# An antibody Fv against a Rhodanobacter DUF2188 protein

The starting design was an antibody Fv that lay across the helices and neighboring strands of its target, a DUF2188 domain-containing protein from an unclassified Rhodanobacter.

Target sequence: MSVVFTIKEESNGLWGVYRDCELLIKQLTAAAAIKDGRELARLIHGQSGEAVTVALETPYSSILLARYAKPAPMLKLVAA

Starting design: VH: QVQLVESGGGLVKPGGSLRLSCVSSGFIVNGYDMSWVRQAPGGGLEWVANIKANRNKKYYVDSVKGRFTSSRDNTKNSLFLQLNSLRAEDTGIYYCTRKILSISNWGQGTLVTVSS VL: DVVLTQSPLSLPVILGQPASISCRSSQSLVDDEGDTRLNWFQQRPGQSPRRLIYKISRRSSGVPERFSGSGSGTDFTLEISRVEAEDVGIYYCMQDLEYPYTFGQGTKVEIK

Folding the sequences together gives this model.
Amino acid sequence: MSVVFTIKEESNGLWGVYRDCELLIKQLTAAAAIKDGRELARLIHGQSGEAVTVALETPYSSILLARYAKPAPMLKLVAA
Amino acid sequence: QVQLVESGGGLVKPGGSLRLSCVSSGFIVNGYDMSWVRQAPGGGLEWVANIKANRNKKYYVDSVKGRFTSSRDNTKNSLFLQLNSLRAEDTGIYYCTRKILSISNWGQGTLVTVSS
Amino acid sequence: DVVLTQSPLSLPVILGQPASISCRSSQSLVDDEGDTRLNWFQQRPGQSPRRLIYKISRRSSGVPERFSGSGSGTDFTLEISRVEAEDVGIYYCMQDLEYPYTFGQGTKVEIK
């Protein structure tokens, strides 16, 4: 089962980090939200081996920031 | 809504045992690192135990190693802390916590009193 | 073990005035990613602790802007820019870089 972290602007200039549908952290700068979201993704992938993705959501698009592949021991970062 | 509800505290004599429970709702407990933190009567906080997401890898403060055991029951979305060979210095309020980068969500706590 | 030393341990404050709490670590709290693993918690009377700040300066959700954290290396500060009555309670710093995770002794904030 894959896990999806979503980084999404909640209000003007303030960003949140979701794990699937749960808002975990909010009121971050975009840079902090991206860094914290990637850290959570790395931790979950390292602990479980599950596939994990991190996406930046805008009202118009979804940008893939990172993907941790399930079968490989080596982590790869992918920008969409 | 995330909730953590501890239970199982009580009065026990030195050398006795208790089993603390933490029933979680609003998230799947197996997916997160969870901790037990206790608070002494004087107010001090002490991290007691961690159980890592998914793999049940566990860490303990030295003062409780060999006496306390943390576990997870995913069918009940619950954490447990088995307290054995209790000592007076184990007296305190025991909190169940969820880690999101650091300890974040806390339950209301359950009181453990160890007294002759 | 990492020892965190808070000062002062008791802090009488005047409403509307700034307040400052120090925390000193026995060793660096910087992780492999360059983040500093120093957190602050508030415990109001009769309540469970709540997280105010993580990674030195990042406020948790719902924490008022009057709370700010700063520091580097081994010396850290929590500041309240204008103390309000609801800020009464005990404040703890905490490190989660290395096991066992450890807390400072706590600072009790009271209105004069």

Numbering is sequential along each chain; H: and L: mark the heavy and light chains, and unprefixed residues belong to the target. The heavy chain covered Leu24, Ile25 and Leu40 and reached Gln47, while the light chain faced the charged helix bearing Lys35, Asp36 and Glu39. All structures, and all verdicts on binding, were computed rather than measured.

## The charged helix and the rim

The first candidate put tryptophan in place of H:Leu101, which rested against Ile25, Asp36, Glu39 and Leu40, and aspartate in place of L:Arg58, which touched Ala32 and salt-bridged Asp36. Predicted binding was far weaker than in the starting design. No reliable pose emerged; crowding and repulsion from Asp36 were plausible causes.

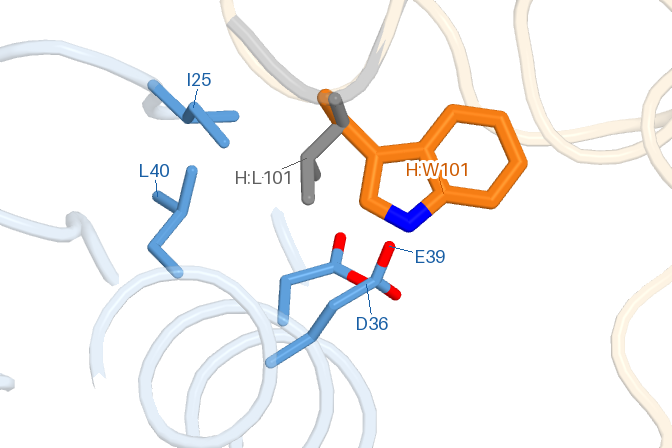
Tryptophan replacing H:Leu101 near Ile25, Asp36, Glu39 and Leu40, overlaid on the earlier pose, with old side chains gray, new ones orange and target residues blue. Here and below, any dashes link polar atoms that lie close in one sampled model; some don't hold up in repeat predictions, and the text doesn't count them.

Next, lysine replaced H:Gly31, whose backbone hydrogen-bonded to Arg19, along with L:Arg37 and L:Arg58, the partners of Glu39 and Asp36. The computed effect was strongly unfavorable. The binder could not be placed with confidence. Lysine lacks arginine's broad hydrogen-bonding head, and at H:31 it may have repelled Arg19.

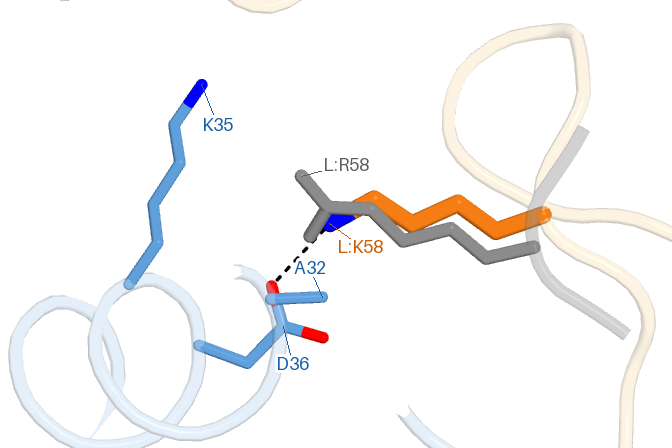
Lysine replacing L:Arg58 near Ala32, Lys35 and Asp36.

Proline in place of the central H:Leu101 came with glutamate for L:Asp35, which paired with Lys35, and aspartate for L:Arg37, which paired with Glu39. Together they were a major setback for predicted binding. The pose was uncertain, but the mutations probably shrank a nonpolar contact and set acid against acid.

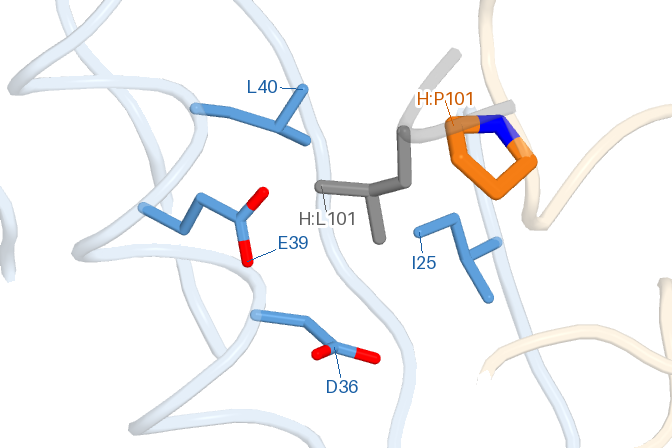
Proline replacing H:Leu101 near Ile25, Asp36 and Leu40, overlaid on the earlier pose.

Isoleucine then replaced both H:Gly31, beside Arg19, and H:Asn54, which leaned on Ser48. The computed call was much worse. No dependable complex formed, perhaps because branched, greasy side chains suited this polar rim poorly.

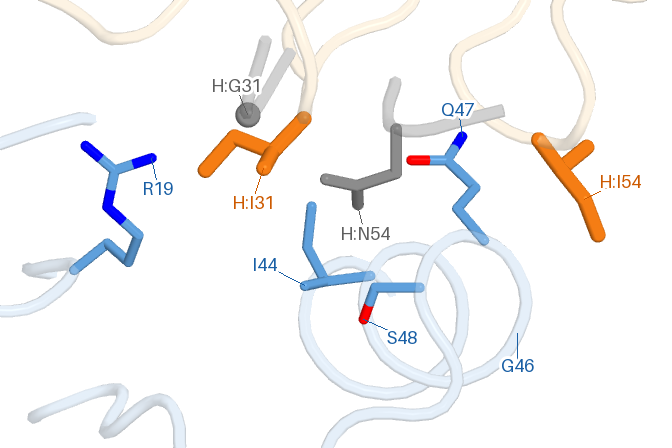
Isoleucines replacing H:Gly31 and H:Asn54 near Arg19, Gln47 and Ser48.

Isoleucine at H:31 returned with leucine in place of L:Glu33, whose backbone hydrogen-bonded to Lys35. Relative to the working design, still the original, this made a poorer predicted binder. Its placement was unresolved. Both original bonds used backbone atoms, so their loss could not simply be assumed.

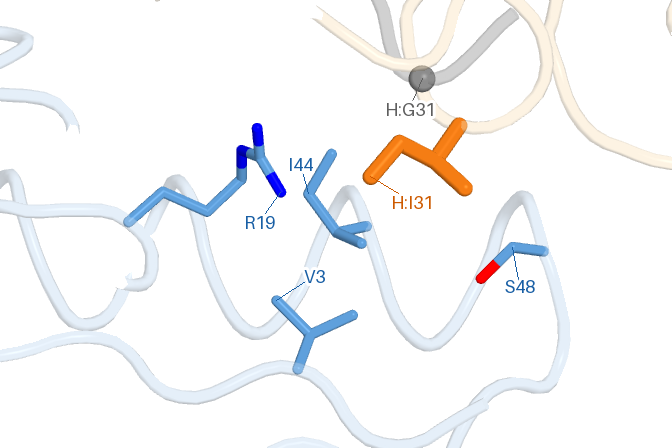
Isoleucine replacing H:Gly31 near Val3, Arg19 and Ile44.

Another candidate combined arginine for H:Gly31, next to Arg19, lysine for the Asp36 partner L:Arg58, and glycine for L:Ser61, which touched Lys26 and bonded to its backbone. The target was expected to find it a far looser partner. No pose was trustworthy, though the recurring changes at H:31 and L:58 were suspects.

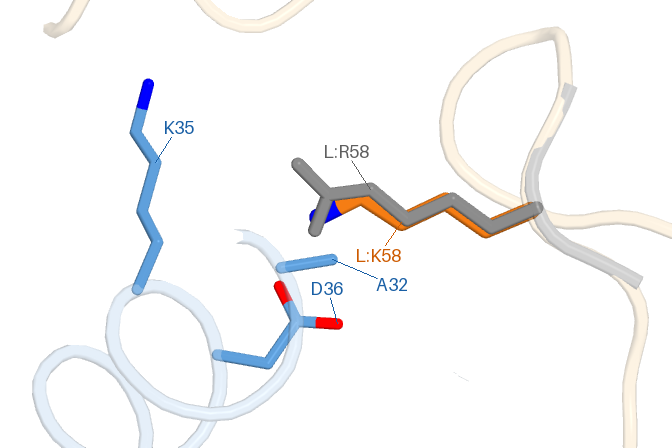
Lysine replacing L:Arg58 near Ala32 and Asp36, overlaid on the earlier pose.

## The strand edge and the light-chain contacts

H:Tyr32 lay against Arg19 and Leu24 and hydrogen-bonded to Glu22. Arginine took its place, while tryptophan replaced H:Ala53, which grazed Gln47, and tyrosine replaced H:Arg98, salt-bridged to Glu22. In this variant, the modelled association was far weaker. It found no settled position, plausibly because both original links to Glu22 had been disturbed.

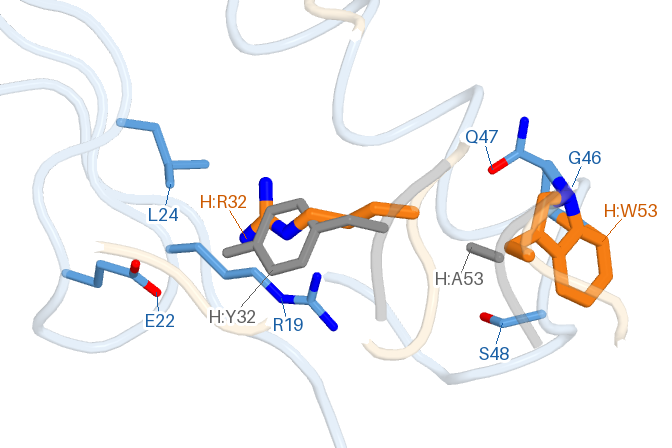
Arginine replacing H:Tyr32 and tryptophan replacing H:Ala53 near Arg19, Glu22, Leu24 and Gln47.

Tryptophan in place of L:Tyr54, which touched Ile25 and hydrogen-bonded to Asp36, accompanied tyrosine for Asp36's other partner L:Arg58 and aspartate for L:Ser61, beside Lys26. The predicted effect was unfavorable. The new rings met Ile25 and Leu28, respectively, and salt bridges joined L:Asp61 to Lys26 and L:Glu33 to Arg42. These apparently failed to repay two lost bonds to Asp36 and the approach of L:Asp31 to Glu39.

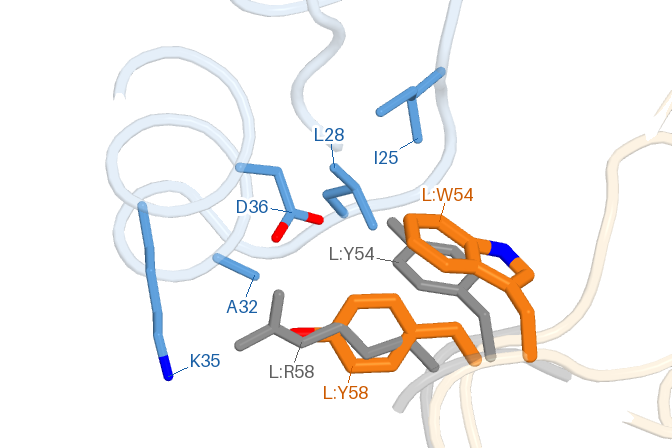
Tyrosine replacing L:Arg58 and tryptophan replacing L:Tyr54 near Ile25, Leu28 and Asp36.

Glutamine then replaced L:Glu33, backbone-bonded to Lys35, and serine replaced the salt-bridging L:Arg58. The pair was a setback for computed binding. The geometry remained doubtful, but serine, short and neutral, could hardly have served Asp36 as arginine had.

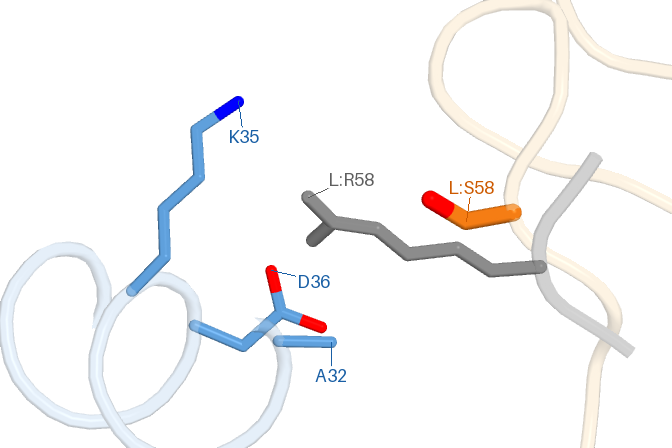
Serine replacing L:Arg58 near Ala32, Lys35 and Asp36.

Asparagine in place of H:Lys52, which scarcely reached Gln47, came with methionine for L:Asp35, situated between attractive Lys35 and repulsive Glu39. The prediction was much worse. No firm pose resulted; losing the salt bridge may have outweighed any relief from repulsion.

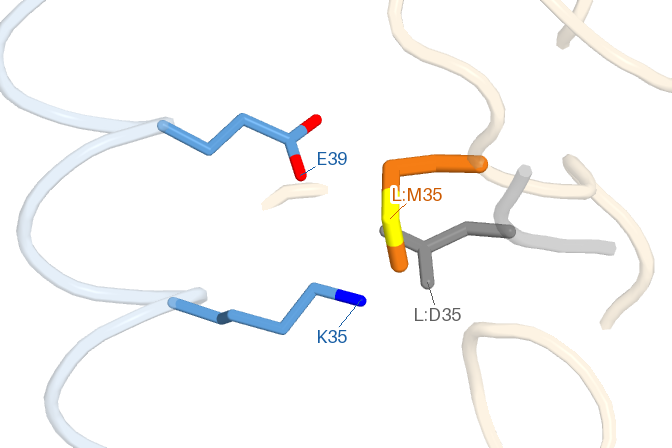
Methionine replacing L:Asp35 near Lys35 and Glu39.

Valine replaced H:Tyr32, the neighbor of Arg19, Glu22 and Leu24, and alanine replaced L:Ser61 at Lys26. This gave a poorer predicted binder than the working design. Its contacts could not be established, though valine probably covered too little of the surface the ring had occupied.

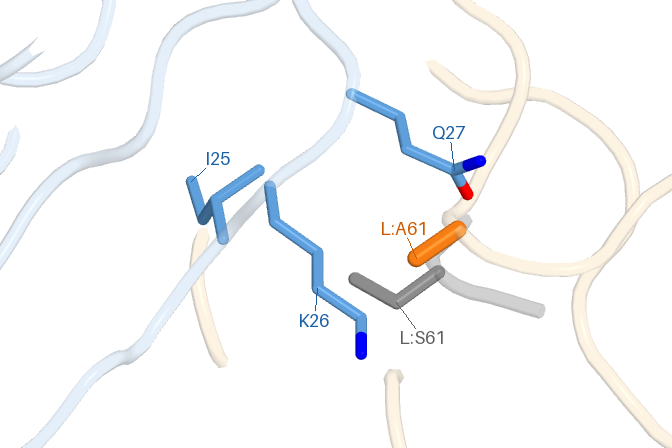
Alanine replacing L:Ser61 near Ile25, Lys26 and Gln27.

## Around Gln47 and the nonpolar patch

Glutamate in place of H:Asp33, hydrogen-bonded to Gln47, was paired with glycine for L:Ser61, bonded to Lys26. The target was expected to find this a tighter partner, and it became the working design. Glutamate kept its bond, while glycine only skimmed Lys26 and Gln27. H:Ala53 gained a backbone hydrogen bond to Gln47, H:Asn54 bonded to the Ser48 backbone, and H:Arg55 met Ser48. The longer acid may have let that neighboring loop settle, although neither mutation was tested alone.

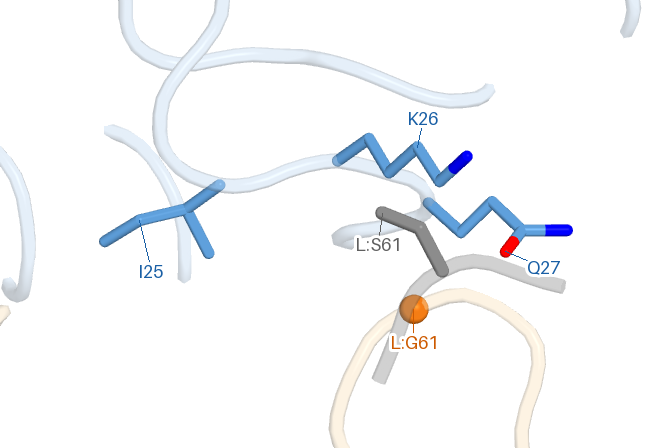
Glycine replacing L:Ser61 near Ile25, Lys26 and Gln27.

On this background, asparagine replaced H:Gly31 at Arg19, leucine replaced H:Asn54 at Ser48, and tryptophan replaced H:Ile100, which nestled against Leu24 and Ile25. Predicted binding was far weaker than in the working design. No credible arrangement emerged. Leucine could not reproduce the side-chain hydrogen bond, and tryptophan may have been too bulky.

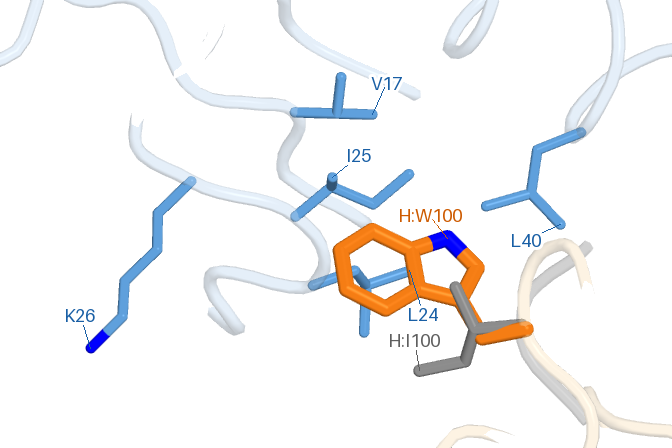
Tryptophan replacing H:Ile100 near Leu24, Ile25 and Leu40, overlaid on the earlier pose.

Tryptophan in place of H:Tyr32, at Arg19, Glu22 and Leu24, came with serine for H:Gly26, marginally near Glu22, and histidine for H:Arg55, against Ser48. The computed effect was favorable, and all three were carried forward. Tryptophan gave up the Glu22 bond but extended to Leu40 and Ile44. H:Ala53 closed against Gln47, whereas H:Leu101 lost Ile25. Since serine made no lasting contact and histidine only brushed Gln47, the larger ring's nonpolar coverage was the likeliest, though unproven, explanation.

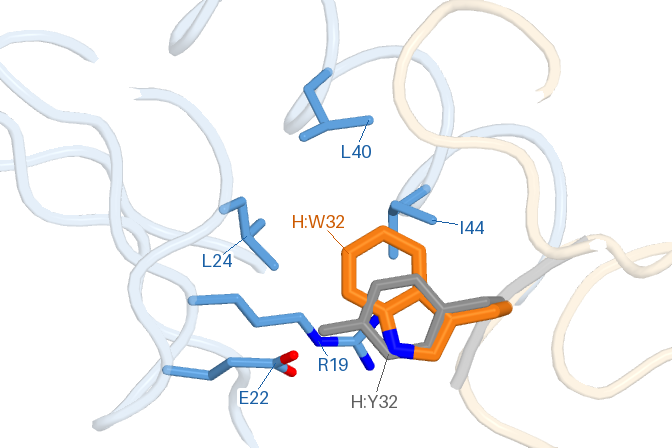
Tryptophan replacing H:Tyr32 near Arg19, Glu22, Leu24, Leu40 and Ile44.

Tyrosines then replaced H:Gly31, bonded to Arg19, and L:Arg58, paired with Asp36, while phenylalanine replaced H:Ile100 on Leu24 and Ile25. The set was a severe setback for predicted binding. The pose was indeterminate; added bulk and a forfeited salt bridge could both have contributed.

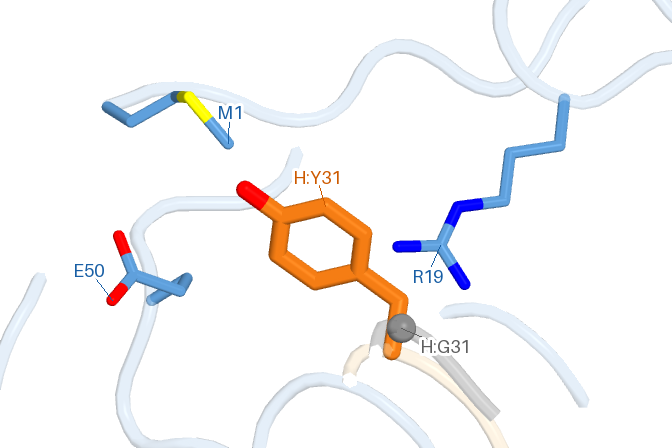
Tyrosine replacing H:Gly31 near Met1, Arg19 and Glu50, overlaid on the earlier pose.

## The Gln47 and Asp36 flanks

Aspartate returned in place of H:Glu33, bonded to Gln47, alongside tyrosine for L:Arg37, salt-bridged to Glu39. The computed call was far worse. Aspartate still bonded to Gln47, and tyrosine hydrogen-bonded to Glu39, but H:Trp32 lost Ile44, and H:Lys52 and the H:Ala53 backbone lost their Gln47 contacts. This fitted the idea that glutamate's length supported its neighbors, although the missing charge pair could also have mattered.

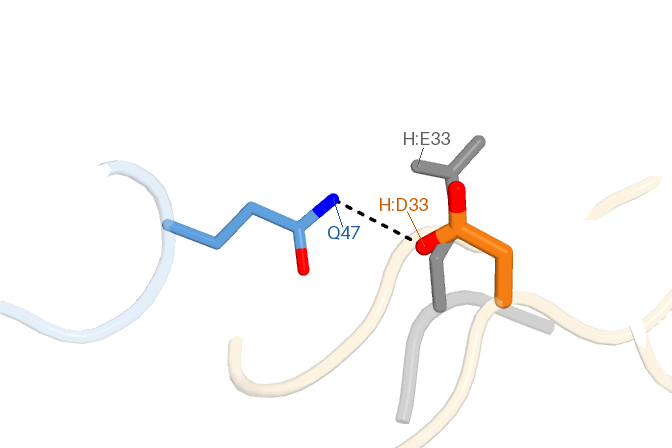
Aspartate replacing H:Glu33 beside Gln47.

Leucine in place of H:Trp32, which spanned Arg19, Leu24, Leu40 and Ile44, came with serine for H:Ala53 at Gln47 and phenylalanine for L:Tyr54, bonded to Asp36. The result was a poorer predicted binder than the working design. Leucine retained only Ile44, serine hardly met Gln47, and phenylalanine had no steady contact. The binder shifted, gaining contacts with Val3, Arg19 and Glu22 through H:Val29 and H:Ser26, but losing those of H:Gly31, H:Glu33 and H:Asn54. Removing the broad ring and the hydroxyl probably loosened two anchors.

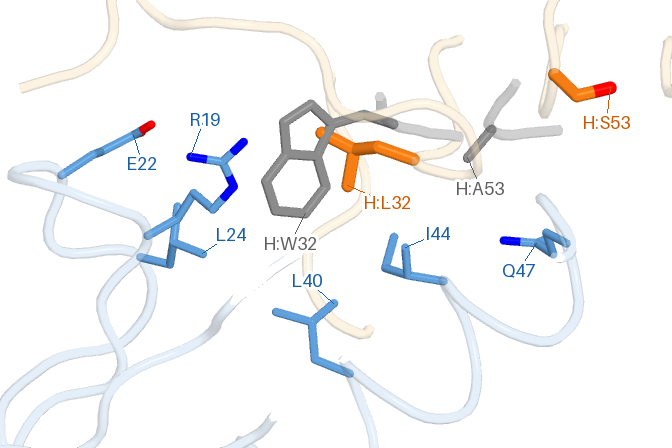
Leucine replacing H:Trp32 and serine replacing H:Ala53 near Leu24, Leu40, Ile44 and Gln47.

Histidine replaced H:Lys52, which lay against Gln47, and arginine replaced L:Tyr54, the hydrogen-bond partner of Asp36. The target was expected to find this a tighter partner, and both mutations were kept. Histidine preserved its contact, and arginine salt-bridged Asp36. H:Glu33 pressed closer to Gln47 and H:Ile100 reached Leu40, while L:Lys55 lost its Asp36 bridge and H:Ala53 and L:Arg58 lost some packing. A charged donor plausibly suited Asp36 better than a neutral hydroxyl, though histidine's share was unknown.

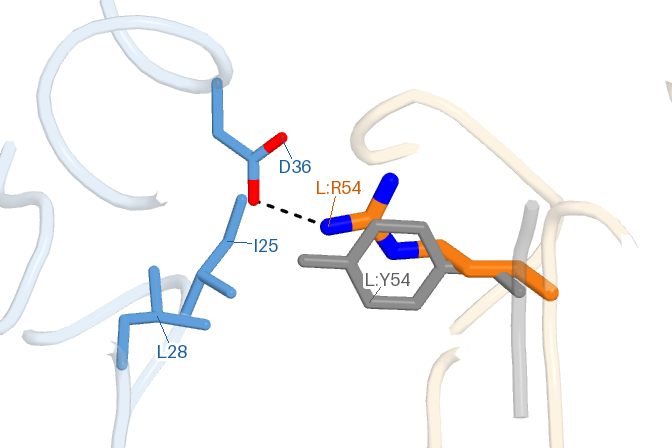
Arginine replacing L:Tyr54 near Ile25, Leu28 and Asp36.

## The whole interface

This last candidate was the best overall, with a confidently modelled interface and far better predicted binding than the start. It carried H:Ser26, H:Trp32, H:Glu33, H:His52, H:His55, L:Arg54 and L:Gly61.

Final design: VH: QVQLVESGGGLVKPGGSLRLSCVSSSFIVNGWEMSWVRQAPGGGLEWVANIHANHNKKYYVDSVKGRFTSSRDNTKNSLFLQLNSLRAEDTGIYYCTRKILSISNWGQGTLVTVSS VL: DVVLTQSPLSLPVILGQPASISCRSSQSLVDDEGDTRLNWFQQRPGQSPRRLIRKISRRSGGVPERFSGSGSGTDFTLEISRVEAEDVGIYYCMQDLEYPYTFGQGTKVEIK

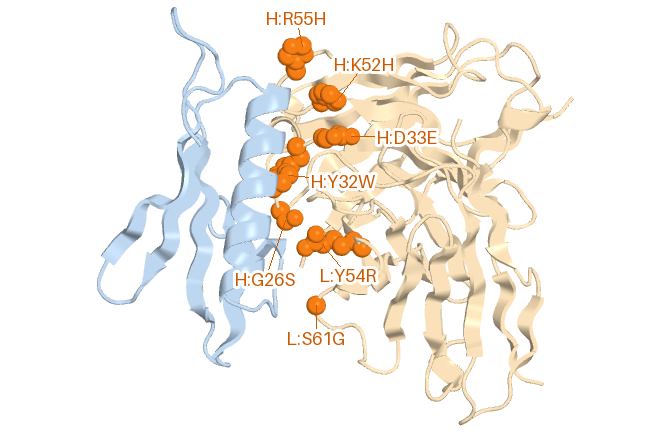
The final complex, with the target pale blue, the binder pale orange and changed side chains as orange spheres.

Because mutations always came in groups, individual preferences remained inferences. The predictions favored a broad aromatic at H:32 over Leu24, Leu40 and Ile44, with medium aliphatic side chains at H:100 and H:101. Around Gln47 and Ser48, they favored glutamate at H:33, histidine at H:52, alanine at H:53 and asparagine at H:54. The target's charges were best met by opposites: L:Arg54 and L:Arg58 for Asp36, L:Lys55 for Glu39, H:Arg98 for Glu22, L:Asp35 for Lys35 and L:Glu33 for Arg42.

The predictions disfavored any side chain tried at H:31, replacement of L:Arg58 or L:Arg37 even by lysine, rings at H:100 or H:101, smaller aliphatic residues at H:32, and new acids facing Asp36 or Glu39.